Side-chain changes in a nanobody modelled against an archaeal integrase

The target was a site-specific integrase from Archaea, or possibly one domain of it: MRAKYVRLLEDPDVRRWFDNLAAKSIVTATVYLRTLGLYCELNGTDPKAILKFAKTKAFRDGFTDFIRRMERDGKAGSYLARFKKVLHRWLSYNGVNVKLKVNIRGESDTPRIAGERVQTRRSLTES

The starting binder was a nanobody (VHH) of 123 residues: EVQLVESGGGLVKPGGSLRLSCAASGFLSNLDAVAWFRQAPGKEREFVSAILRDGVWDYARSVKGRFTISRDNAKNSLYLQMNSLRAEDTAVYYCAATRGDLELESPGSYDYWGQGTLVTVSS

The predicted pose of the binder on its target:
């Protein structure tokens, strides 16, 4: 098995989390690991530190600041929502119950090409 | 913009083999995941197999060991080699792709779909 950020699996808690996700779907587990790893890379942190500081104001503010930076860089809200979902999943699996309350513009939007997907389904199957 | 077209379906006897192809008109290398799904009459669309951009793959338990997913970025194509086919493999097979989502076994995670190719496994 190959995945970017495989070194995160050296942490036994990350390994257990990953293995639990992979029991259902290894492709899903891989995307979760990469999203956690990318967050850590972009914010200069690691999965253990996330658990340690999750309940602090500094962590919540840092996550909000991260989202705002990425919005300024043009990232779509649905893409940014993945980080929130993955952090919640990582925290919850380890018994840390924190809700990141940041509002993400466009969080529930379909991908940019949603109109094409809807058009394809509608025009061919229902006439 | 990505359009997907499946081919290679047909009628085959149990124990036989088929190779499905999915030609993309967009850039498969720009997509986080590409996958095969299938839908039998009267049933919901179900996950068959997926492959990530870097070659990590997975299979539904019911097809593991019999089906092989592969991708050819030079030909912008996705393949599904189906061996040891059974009657319960009878379905319309769909190629699907996503720019990124977390639940890759879910059809709702996929943005682009082909129109399907029928596979019938019958005596």

Residues are numbered sequentially along each chain, without an antibody numbering scheme. All structures were predicted, and every binding outcome was computed from their interfaces rather than measured.

The site was mostly helical, with hydrophobic side chains such as I26, V27 and V86 among basic ones such as K24, R34, R82 and K85. In the starting model, binder D32 in CDR1 paired with target R82. CDR2 met the target between I26 and R34, while CDR3 shared part of that stretch and also reached target K24, S25, R82, K85, V86, R89 and I113. Each variant was made from the best design so far, called the working design, and ranked against it.

The first variant carried L102V in CDR3, and it ranked lower than the start. The leucine had rested against target Y32, R82, K85 and V86, with its backbone hydrogen-bonded to T28. The variant could not be placed reliably on the target. Valine is shorter and branches nearer the backbone, so it probably reached that surface less well.

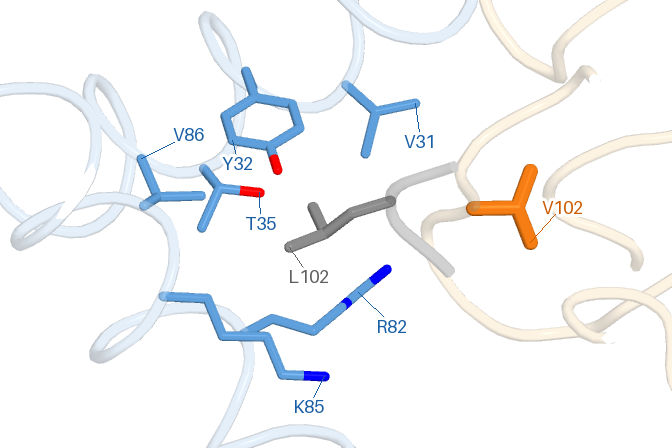
Binder L102V, overlaid on the earlier pose, with the old side chain gray, the new one orange and target residues including Y32, R82, K85 and V86 blue. The close-ups each come from a single predicted structure, whose polar contacts are dashed; the text follows the consensus of the predictions, so the two can differ.

D58V, in CDR2, reduced predicted binding. The aspartate had hydrogen-bonded to the backbone of target I26 and lain against I26 and V27. Valine might seem to suit those hydrophobic neighbors, but its side chain cannot accept a hydrogen bond, which may explain why no dependable complex emerged.

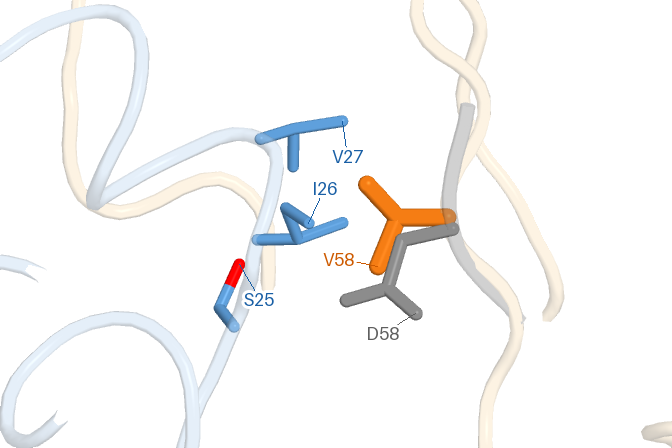
Binder D58V, overlaid on the earlier pose, beside target S25, I26 and V27.

Y110F removed a hydroxyl from CDR3 and underperformed in silico. The tyrosine had made no consistent contact with the target, and the variant's placement was uncertain, so the contacts did not explain this result.

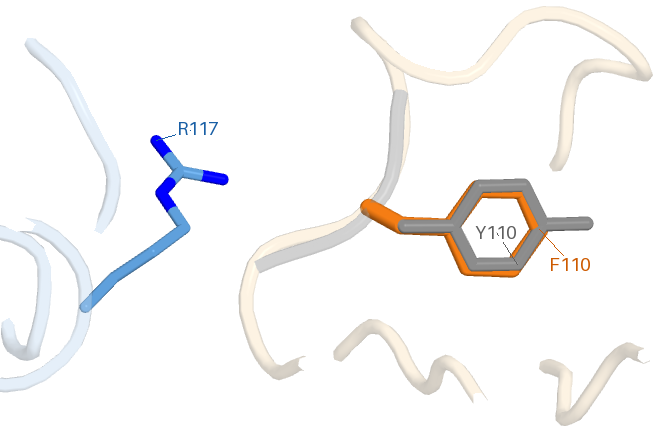
Binder Y110F, overlaid on the earlier pose, with target R117.

E103D shortened an acidic CDR3 side chain by one carbon and was computed to be favorable. The glutamate had formed a hydrogen bond with target Y32 and a salt bridge with R89. Aspartate kept the bond to Y32 but paired with target K85 instead, and the nanobody shifted on the site. Since the charge was the same, the shorter reach may have allowed a better fit. This variant became the working design.

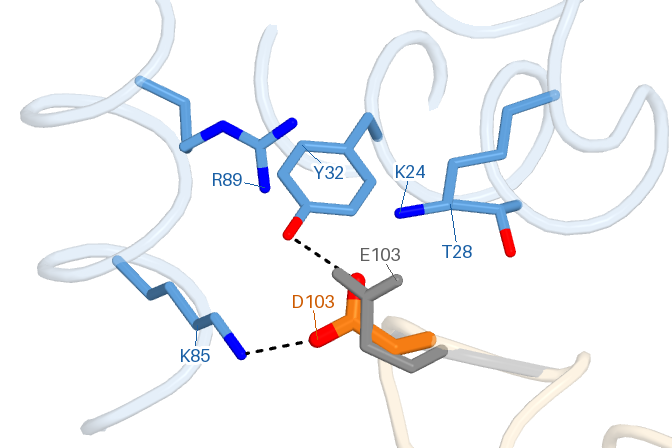
Binder E103D among target Y32, K85 and R89.

With D58I in CDR2, predicted binding was sharply reduced. In the working design, the aspartate touched target S25, I26 and V27 and still bonded to the I26 backbone. Isoleucine offered more hydrophobic surface than valine, yet it too gave no trustworthy pose, suggesting that extra packing could not replace the polar bond.

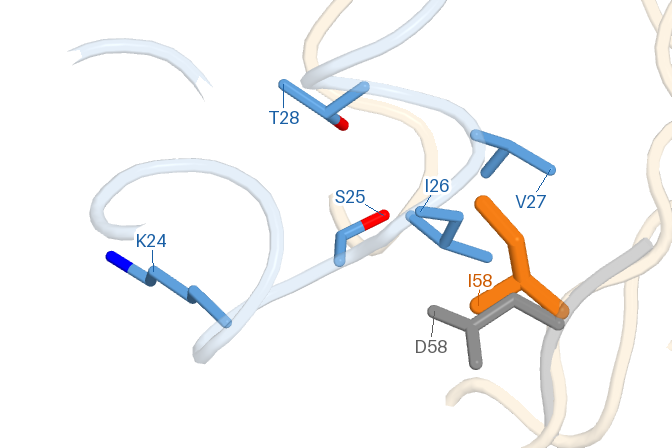
Binder D58I, overlaid on the earlier pose, along target K24 to T28.

The CDR3 change L104Q ranked far lower. The leucine had packed against target V27 while its backbone hydrogen-bonded to T28, and with glutamine the binding mode was unclear. Glutamine has the same backbone groups, so the likelier problem was a polar amide set against the target's hydrophobic valine.

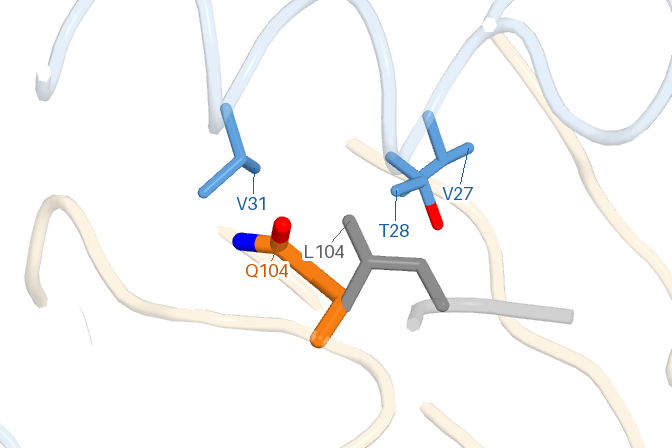
Binder L104Q next to target V27, T28 and V31.

D54K reversed a charge in CDR2 and was computed to be strongly unfavorable. The aspartate had made a salt bridge with target R34, whereas the lysine variant found no convincing position. The change presumably replaced an attraction with repulsion between two positive side chains.

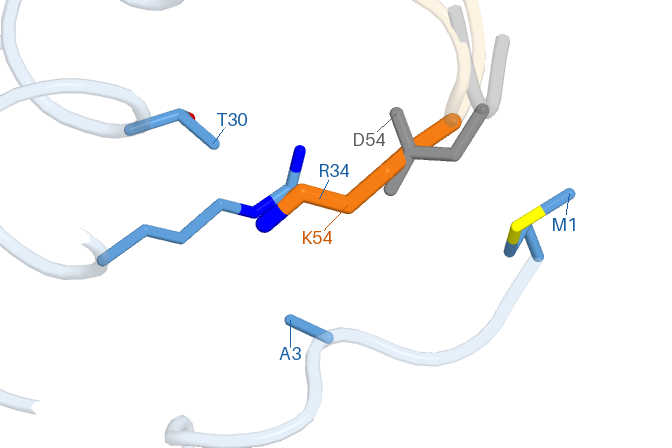
Binder D54K, overlaid on the earlier pose, near target T30 and R34.

L102N, in CDR3, underperformed by a wide margin in silico. The leucine still lay against target Y32, R82, K85 and V86, with its backbone bonded to T28. Although arginine and lysine have charged tips, their hydrocarbon stems can form a greasy surface alongside tyrosine and valine. Asparagine is close to leucine in shape but polar, a plausible reason that the variant had no well-defined pose.

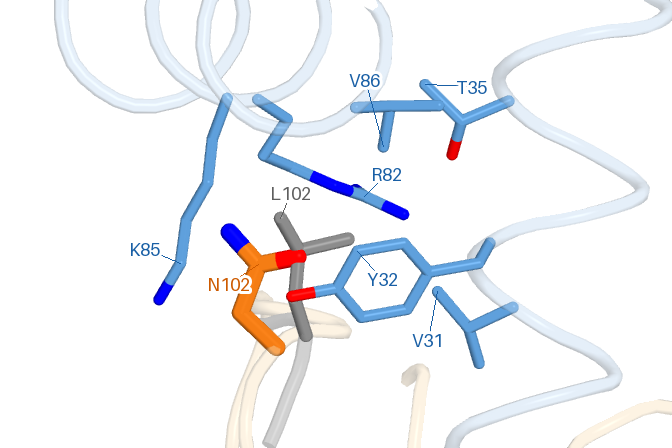
Binder L102N, overlaid on the earlier pose, facing target Y32, R82, K85 and V86.

L102V was then made in the design carrying E103D, and it ranked far below that design. Leucine's contacts with target Y32, R82, K85 and V86 again gave way to an uncertain complex. Taken with the asparagine result, this suggested that the position needed both hydrophobicity and sufficient length.

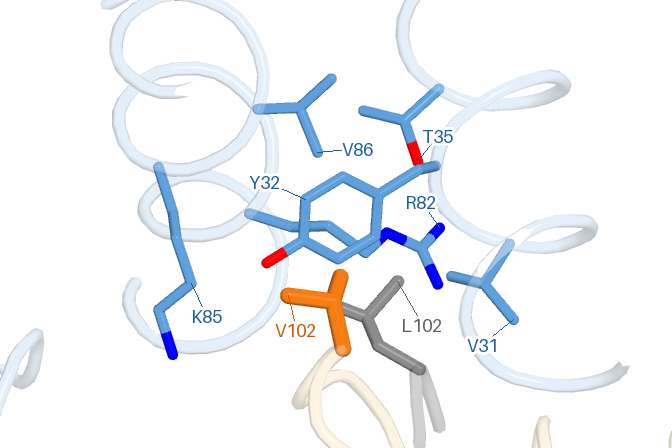
Binder L102V with target Y32, R82, K85 and V86.

E105D, in CDR3, improved predicted binding. In the working design, the glutamate had only hydrogen-bonded to target T28. Aspartate preserved that bond, added a salt bridge with K24 and settled against S25. Elsewhere, binder D54 came into contact with target R2. The shorter side chain seemed to put its carboxylate within reach of both the threonine and the lysine. The change was carried forward with E103D.

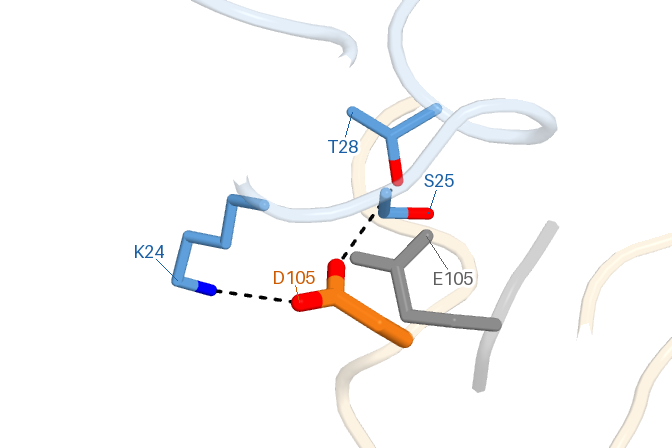
Binder E105D beside target K24, S25 and T28.

The next variant, L102Q in CDR3, greatly underperformed the new working design in silico. The leucine there no longer showed the backbone bond to target T28 but still covered Y32, R82, K85 and V86. No reliable interface was modelled for glutamine, which had enough length but was probably too polar for this patch.

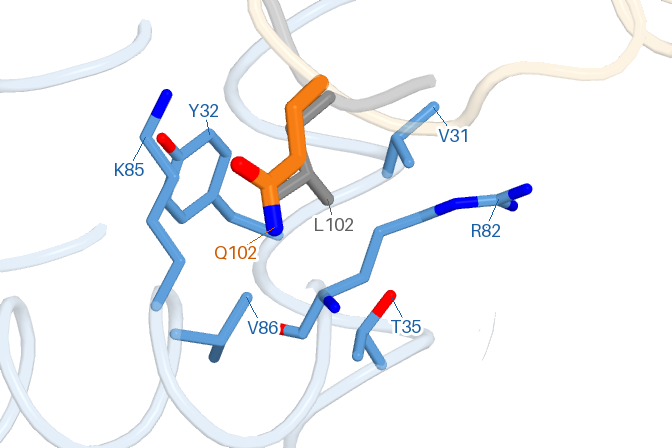
Binder L102Q, overlaid on the earlier pose, among target Y32, R82, K85 and V86.

L102W put a large aromatic side chain at the same position and was computed to be highly unfavorable. The variant's placement was doubtful. Tryptophan is hydrophobic, but its rigid rings may have been too bulky for the space that leucine filled between target Y32 and the helical residues R82, K85 and V86.

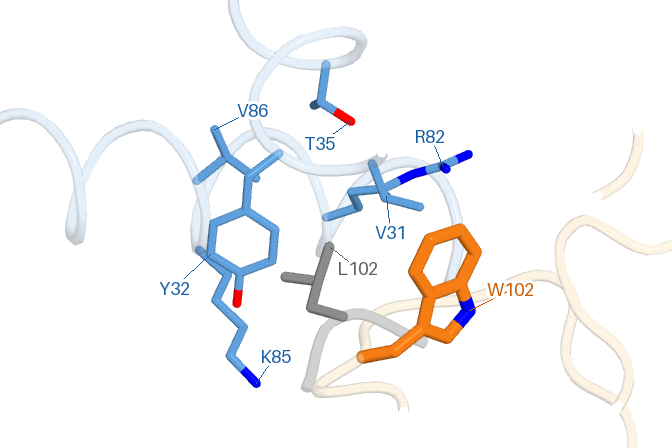
Binder L102W near target Y32, R82, K85 and V86.

D58I was tried again, now alongside both E103D and E105D, and it ranked much lower. The aspartate had retained its bond to the target I26 backbone and its packing against I26 and V27, while isoleucine once more left the pose unresolved. The added CDR3 contacts apparently could not compensate for this loss in CDR2.

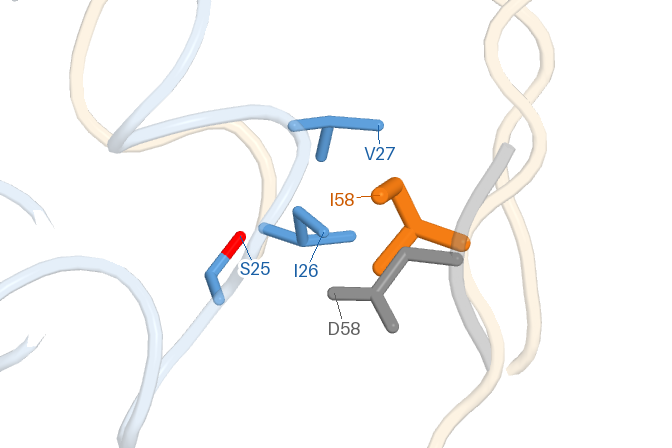
Binder D58I, overlaid on the earlier pose, next to target S25, I26 and V27.

With D58Y, predicted binding was greatly reduced, and no credible arrangement replaced the aspartate's contacts with target I26 and V27. Tyrosine can form hydrogen bonds, but its uncharged hydroxyl sits at the far end of a ring and probably could not stand in for a compact carboxylate at the target backbone.

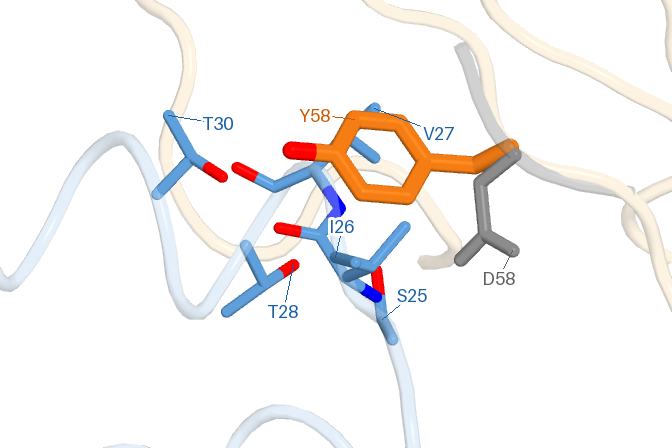
Binder D58Y, overlaid on the earlier pose, with target S25, I26, V27, T28 and T30.

W57I, in CDR2, outperformed the working design in silico. Both tryptophan and isoleucine only grazed target I26 and V27, so their own contacts did not account for the gain. However, the neighboring binder residue D58 acquired a hydrogen bond to the backbone of target V27. The smaller side chain may have helped indirectly by letting the loop seat that aspartate better. The change was kept.

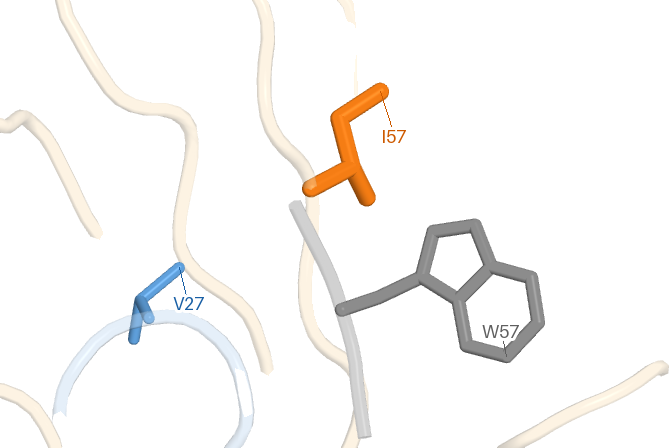
Binder W57I beside target V27.

The best design of the series combined W57I, E103D and E105D. It ranked far higher than the start, and its interface was predicted with confidence.

Its sequence was: EVQLVESGGGLVKPGGSLRLSCAASGFLSNLDAVAWFRQAPGKEREFVSAILRDGVIDYARSVKGRFTISRDNAKNSLYLQMNSLRAEDTAVYYCAATRGDLDLDSPGSYDYWGQGTLVTVSS

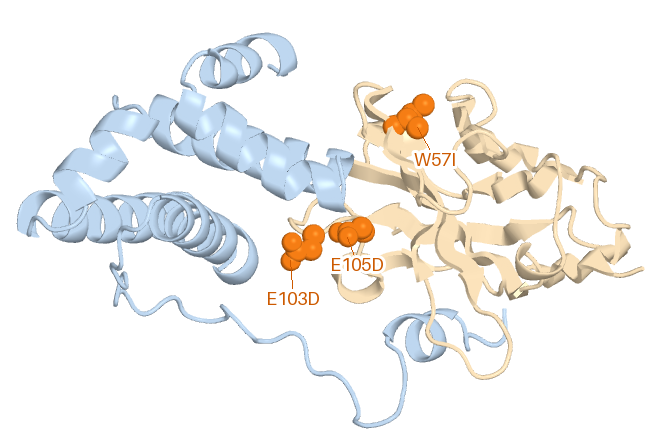
The whole final complex, with the target pale blue, the binder pale orange and the side chains changed by W57I, E103D and E105D as orange spheres.

Overall, the predictions favored a binder that met this target's basic residues with short acidic side chains. Binder D54 paired with target R2 and R34, binder D103 with target K85, and binder D105 with target K24. At positions 103 and 105, aspartate was preferred to glutamate while keeping the hydrogen bonds to target Y32 and T28, respectively. Binder D58 served another role, hydrogen-bonding to target S25 and the backbone of I26 and V27, with isoleucine favored over tryptophan beside it at position 57.

The predictions also favored leucine at binder position 102, against target Y32, R82, K85 and V86, and at 104, against target V27 and V31. Binder A50 and L52 added packing on target V27, and the backbones of binder G100 and G108 bonded to target R82 and R112, respectively, although these positions were never varied. The binder changes to avoid, by these predictions, were a shorter, polar or much bulkier residue at 102, glutamine at 104, a positive charge at 54, a hydrophobic or aromatic residue at 58 and, for reasons the contacts did not show, phenylalanine at 110.